Antibody mutations at a helix and its neighboring loops on ribosomal RNA large subunit methyltransferase H

The antibody covers a patch formed by the end of a helix, the turn that follows it and adjacent stretches of loop and strand. The target is ribosomal RNA large subunit methyltransferase H from Bacillota, and the binder is an Fv with heavy (HC) and light (LC) variable domains. All structures here are predictions, and every reported effect rests on a computed score for the interface, with nothing measured.

Target sequence: MKFKVFAVGDKIEKFYLEAIKEYEKRLSRYCDIKLIHIKKEEQLQSKLRSNSFVIAVSTTEQPISSEDLASKIDNWALTGSSDVSIVIGGNDFPHHDIVTLSQMEMDVGLKTTILFEQVYRAYRIINNHPYHK

Starting Fv: VH: EVQLQESGPSLVKPSQTLSLTCSVTGDSVSSGAWSWIRKFPGNKLEYMGYIRSNGRTHYHPSLKSRISITRDTSKNQYYLQLNSVTTEDTATYYCARSAVEYWGQGTSVTVSS VL: DIVLTQSPATLSVTPGDSVSLSCRASQSIHMYLHWYQQKSHESPRLLIKYANMLMSGIPSRFSGSGSGTDFTLSINSVETEDFGMYFCQQTNKTPFTFGGGTKLEIK

Numbering runs sequentially along each chain, without an antibody numbering scheme. The target's helix presents Asp74, Asn75, Trp76, Ala77, Leu78 and Thr79, then turns through Gly80 and Ser81. Beside it lie Asn51, Ser52, Phe53, His96 and Asp97. At the start, the HC meets Asp74, Leu78 and Thr79, while the LC spans the helix and the adjoining surface. Each candidate carries one mutation and is compared with the template, the best design up to that point.

1. The first candidate changes HC valine 100 to glutamate in CDR-H3, where the valine packs against target Thr79. It is inferior by the score. The glutamate finds no lasting contact, so the likely cost is the lost packing, the arrival of a charge with no partner on the target, or both. The valine stays.

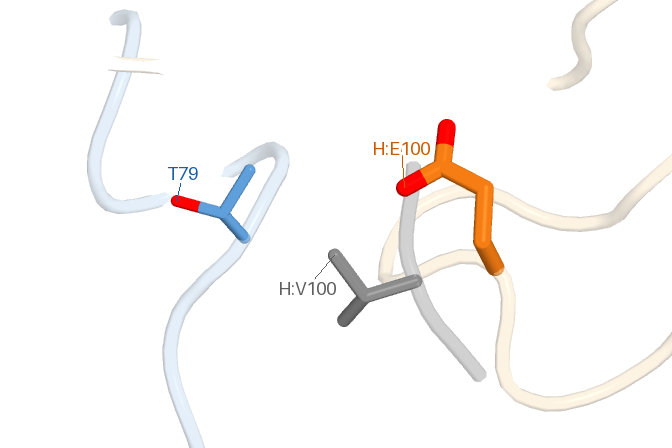
HC valine 100 to glutamate beside target Thr79, with the old side chain in gray, the new one in orange and target residues in blue. The close-ups each come from a single predicted structure, whose polar contacts are dashed; the text goes by what most predictions agree on, which may be fewer bonds.

2. In CDR-H2, the mutation is HC arginine 52 to serine. The arginine forms a salt bridge with target Asp74 and a hydrogen bond to its backbone. By the score, the two designs are about level. The serine makes no steady contact, while across the interface LC Met53 picks up target Phe53. The salt bridge apparently contributes little on balance, as is common when water competes for both charges. With no gain, the template keeps its arginine.

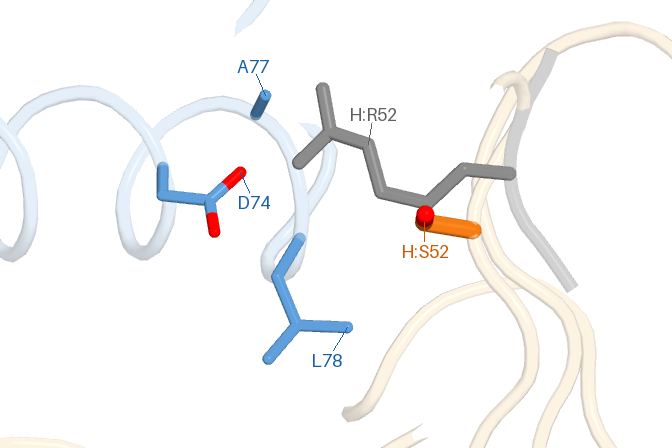
HC arginine 52 to serine, shown with target Asp74, Ala77 and Leu78.

3. Next comes HC alanine 99 to glycine, at a CDR-H3 residue whose backbone hydrogen-bonds to the backbone of target Leu78. The score marks this candidate as inferior. Glycine only grazes Leu78, and the bond is gone. Since glycine has the same backbone donor and acceptor, the explanation is probably conformational: without the methyl group, the loop is freer to leave its bonding position. Alanine is retained.

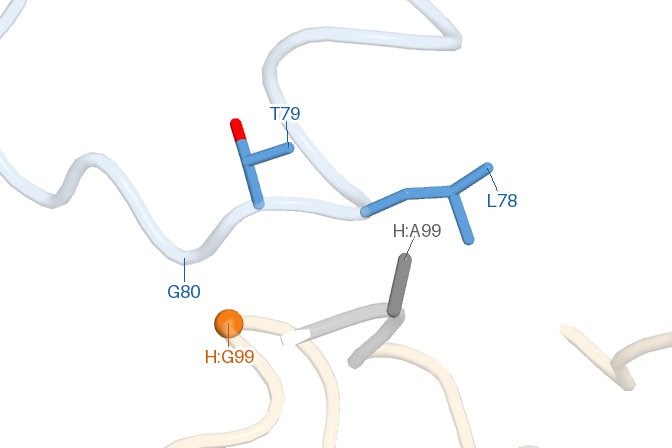
HC alanine 99 to glycine near target Leu78, Thr79 and Gly80, with the old binder superposed on the new pose.

4. This candidate takes LC tyrosine 50 to histidine in CDR-L2. The tyrosine lies against target Phe53, Thr79, Ser81 and His96, and hydrogen-bonds to Thr79 and Ser81. The score is essentially unchanged. Histidine keeps only the packing on Phe53, but LC Lys49 now bonds to the backbone of target Gly80, and LC Met53 also reaches Phe53. These neighbors may make up for what the smaller ring gives up. The template remains as it was.

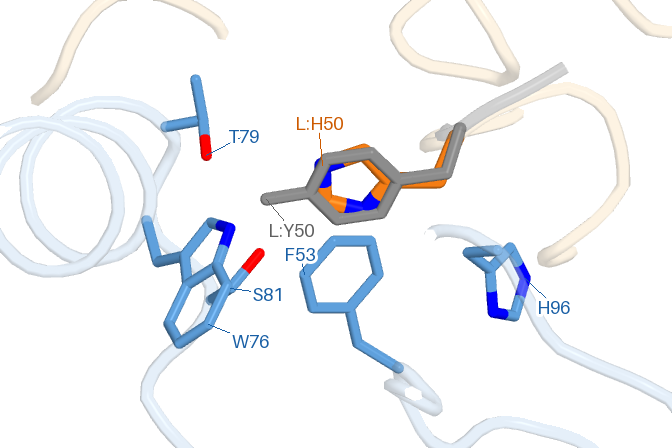
LC tyrosine 50 to histidine among target Phe53, Trp76, Thr79, Ser81 and His96.

5. In CDR-H1, where a small side chain just brushes target Leu78, the mutation is HC alanine 33 to tyrosine. The candidate is superior by the score and becomes the template. The tyrosine packs on target Asp74, Ala77 and Leu78 and hydrogen-bonds to Asp74, suggesting that it fills space along the helix that alanine leaves empty. The LC Lys49 bond to Gly80 and the LC Met53 contact with Phe53 appear too, but both also occur in candidate 4 without a net gain, so the tyrosine's own contacts are the likelier cause.

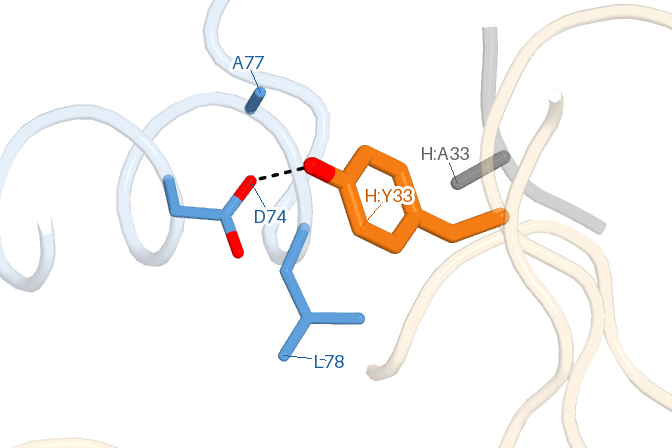
HC alanine 33 to tyrosine, with target Asp74, Ala77 and Leu78.

6. The same position now goes from HC tyrosine 33 to leucine, replacing the ring that rests on target Asp74, Ala77 and Leu78 and the hydroxyl that bonds to Asp74. The result is far inferior by the score. Leucine touches only Leu78, and a new contact between LC His30 and target Asp97 does not make up the difference. Hydrophobicity alone seems insufficient here, as a shorter, branched side chain cannot cover the same stretch of helix. Tyrosine stays.

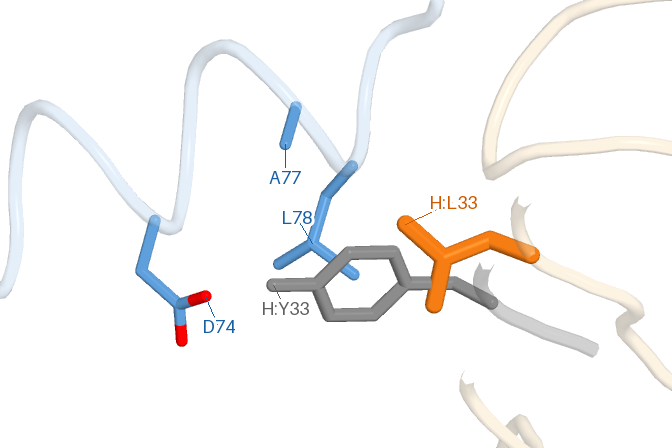
HC tyrosine 33 to leucine opposite target Asp74, Ala77 and Leu78.

7. Back in CDR-H3, the mutation is HC serine 98 to asparagine. The serine sits at the fringe of target Leu78, Thr79 and Gly80, hardly touching them. The score does not separate candidate from template. Asparagine packs on Gly80 but adds no hydrogen bond to the target, and that modest contact seems to be worth little. It is not carried forward.

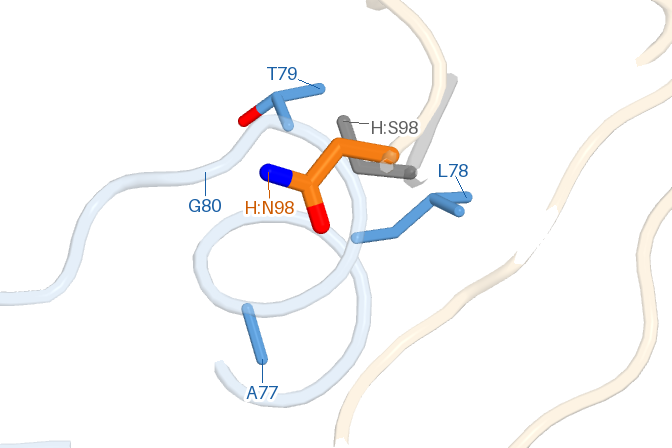
HC serine 98 to asparagine near target Ala77, Leu78, Thr79 and Gly80.

8. This candidate changes HC tyrosine 50 to arginine, replacing a CDR-H2 ring that packs on target Leu78. By the score it is inferior, even though the arginine still contacts Leu78 and adds a salt bridge to target Asp74. A flexible, charged side chain is probably a poorer cover for leucine than an aromatic ring, and Asp74 already has HC Arg52 nearby. The tyrosine is kept.

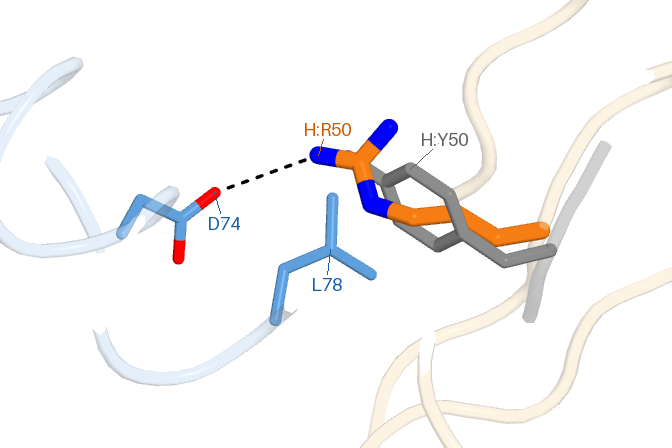
HC tyrosine 50 to arginine, drawn with target Asp74 and Leu78.

9. In CDR-L3, the mutation is LC asparagine 92 to histidine. The asparagine's backbone bonds to target Asn75 in the starting design, but in the current template the residue makes only glancing contact with it. The candidate scores about the same. Histidine is just as loosely engaged with Asn75, which suggests that neither side chain does much for the interface. The template is unchanged.

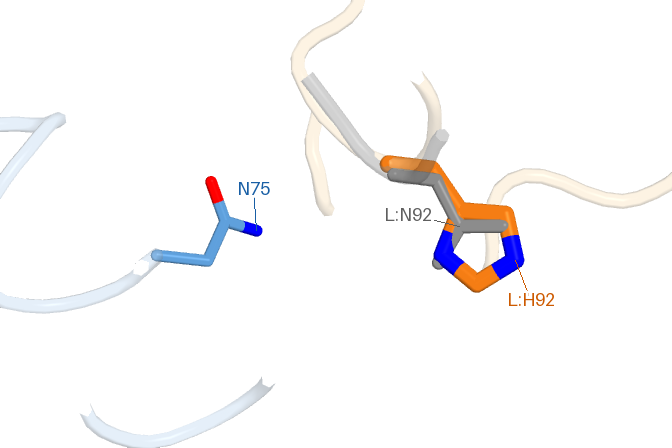
LC asparagine 92 to histidine next to target Asn75.

10. One residue earlier comes LC threonine 91 to valine. The threonine packs on target Thr79, and its backbone hydrogen-bonds to target Asn75. The score rates this candidate superior, making it the new template. Valine preserves both interactions, with a methyl in place of the hydroxyl. Around it, LC His34 and LC Tyr50 gain hydrogen bonds to the backbone of Thr79, and Tyr50 packs against that residue, while HC Val100 loses touch with it. A nonpolar group of nearly the same shape plausibly lets Thr79 settle more closely into the LC.

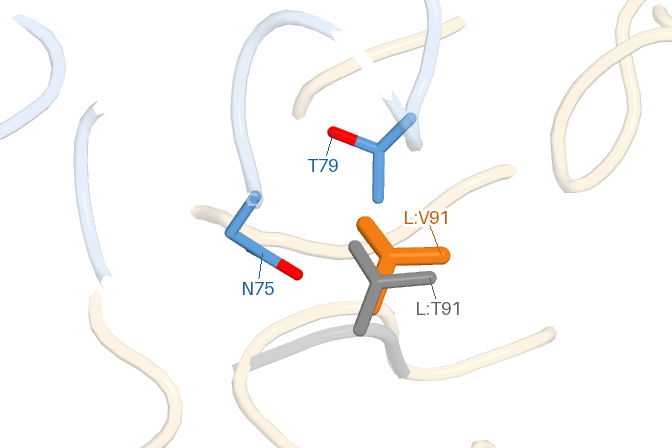
LC threonine 91 to valine, with target Asn75 and Thr79.

11. The next mutation is LC tyrosine 32 to valine in CDR-L1. This tyrosine packs on target Phe53, Trp76 and Asp97 and hydrogen-bonds to Trp76 and Asp97. The candidate proves far inferior by the score. Valine reaches only Asp97, and the recently gained contacts of LC His34 and LC Tyr50 with target Thr79 disappear. Meanwhile HC Arg52 packs on target Asp74 and bonds to the backbone of Ile126, and HC Arg56 bonds to that of Ile125. The Fv appears to shift once this aromatic anchor is removed, and the tyrosine stays.

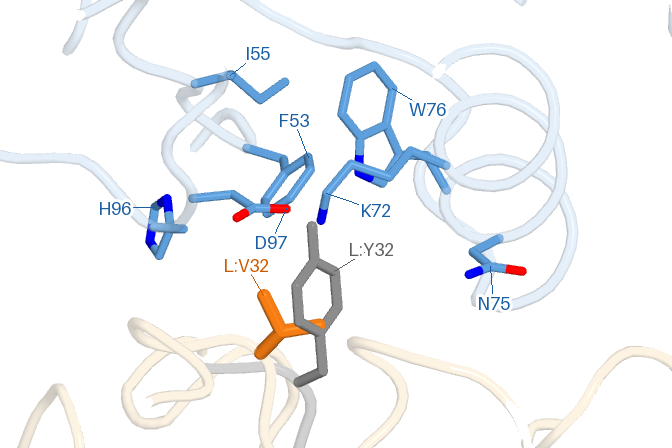
LC tyrosine 32 to valine amid target Phe53, Ile55, Lys72, Asn75, Trp76, His96 and Asp97.

12. In CDR-L3, this candidate changes LC valine 91 to methionine, where the valine packs on target Thr79 and bonds through its backbone to Asn75. Against the template, it is far inferior by the score. Methionine keeps those interactions and extends to target Leu78. However, HC Ala99 stops packing on Leu78, and LC His34 and LC Tyr50 lose their bonds to the Thr79 backbone. The longer side chain probably crowds the helix end away from its other partners. Valine is retained.

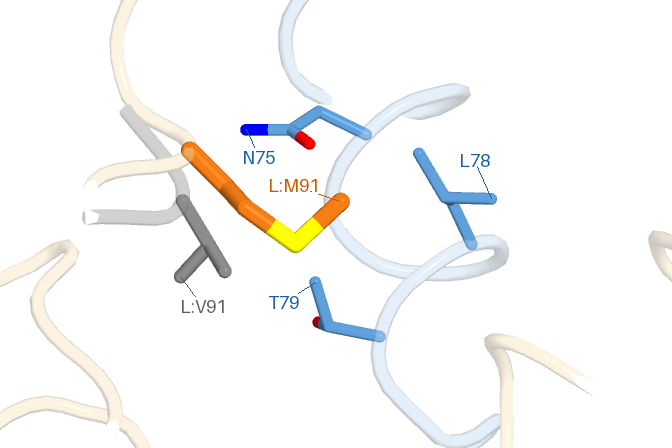
LC valine 91 to methionine beside target Asn75, Leu78 and Thr79.

13. The mutation HC tyrosine 33 to phenylalanine removes the hydroxyl from a residue that, in this template, bonds to target Asp74 and packs on Ala77 and Leu78. The score hardly moves. Phenylalanine loses the bond and keeps the packing. Taken with alanine and leucine at this position, that points to the ring as the useful feature and the hydroxyl as dispensable. The template keeps tyrosine.

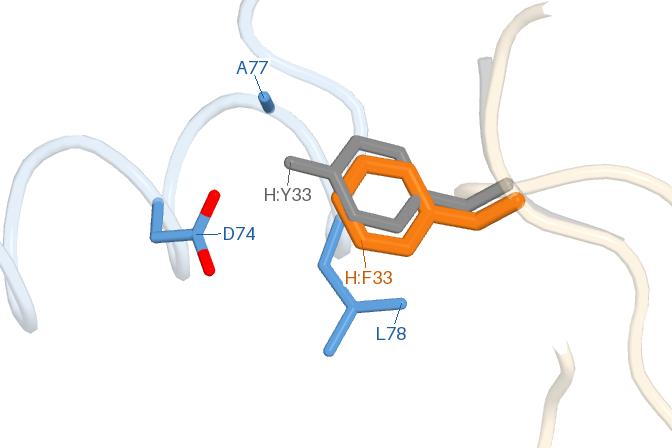
HC tyrosine 33 to phenylalanine, shown against target Asp74, Ala77 and Leu78.

14. In CDR-L2, the change is LC methionine 53 to isoleucine. The methionine lies across target Asn51, Ser52, Phe53 and His96. The two designs are comparable by the score. Isoleucine holds all of these except Ser52, while the backbone bond from LC Leu54 to target Asn51 and the packing of HC Ala99 on target Leu78 drop out. Either hydrophobic side chain seems adequate for this patch, though the contacts do not explain why the losses cost nothing. Methionine stays.

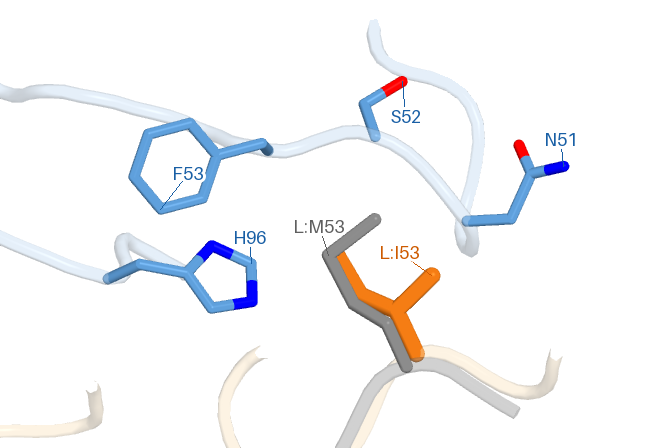
LC methionine 53 to isoleucine, with target Asn51, Ser52, Phe53 and His96.

15. This candidate shortens HC glutamate 101 to aspartate, at a CDR-H3 position with no persistent target contact. It ties, roughly, with the template by the score. Aspartate also stays clear of the target and carries the same charge, which probably explains the lack of effect. The mutation is not adopted.

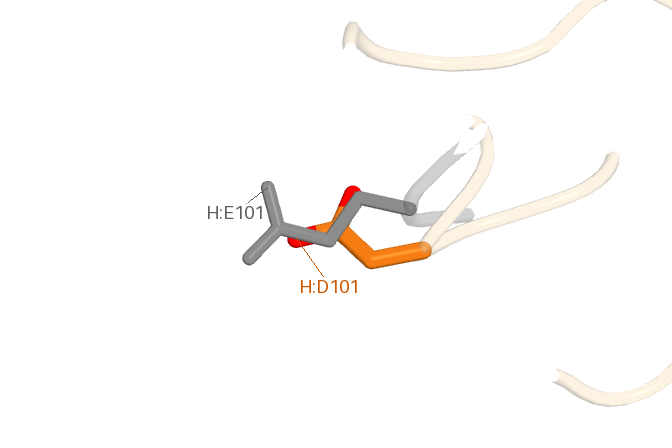
HC glutamate 101 to aspartate, with no target residue close enough to be drawn.

The best design overall is candidate 10, which carries HC alanine 33 to tyrosine and LC threonine 91 to valine. It is far superior to the starting Fv by the score, and its interface is predicted with confidence, though actual binding remains untested.

Final Fv: VH: EVQLQESGPSLVKPSQTLSLTCSVTGDSVSSGYWSWIRKFPGNKLEYMGYIRSNGRTHYHPSLKSRISITRDTSKNQYYLQLNSVTTEDTATYYCARSAVEYWGQGTSVTVSS VL: DIVLTQSPATLSVTPGDSVSLSCRASQSIHMYLHWYQQKSHESPRLLIKYANMLMSGIPSRFSGSGSGTDFTLSINSVETEDFGMYFCQQVNKTPFTFGGGTKLEIK

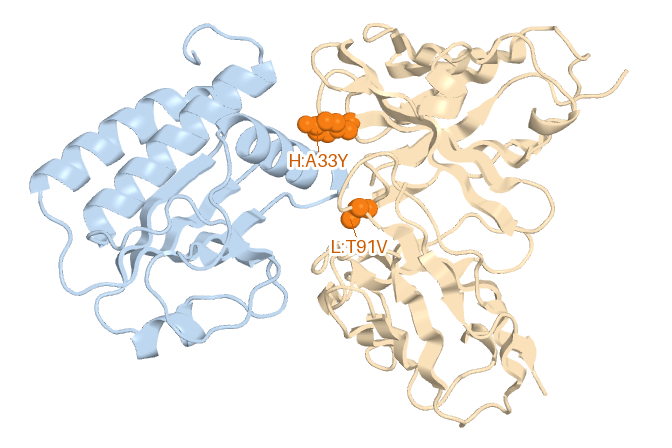
The whole final complex, with the target in pale blue, the binder in pale orange and the side chains that differ from the start as orange spheres.

The predictions favor a binder that fits closely around the target's helix end, especially Leu78 and Thr79. On the HC side, that means an aromatic ring at position 33, either tyrosine or phenylalanine, over Ala77 and Leu78, with Tyr50 also covering Leu78 and Ala99 bonding to its backbone. On the LC side, it means tyrosine at position 32 against target Phe53, Trp76 and Asp97, and a compact, nonpolar valine at position 91 against Thr79, leaving room for LC His34 and LC Tyr50 to reach the target backbone. There is more latitude at LC 50, which tolerates histidine, at LC 53, which accepts methionine or isoleucine, and at HC 52, 98 and 101 and LC 92.

The predictions disfavor smaller aliphatic residues in place of the rings at HC 33 and LC 32, a long side chain at LC 91, glycine at HC 99, and the charged replacements tried at HC 50 and HC 100. Salt bridges and hydrogen bonds to target Asp74 bring little computed benefit, so they are a poor trade for well-fitted packing on the helix.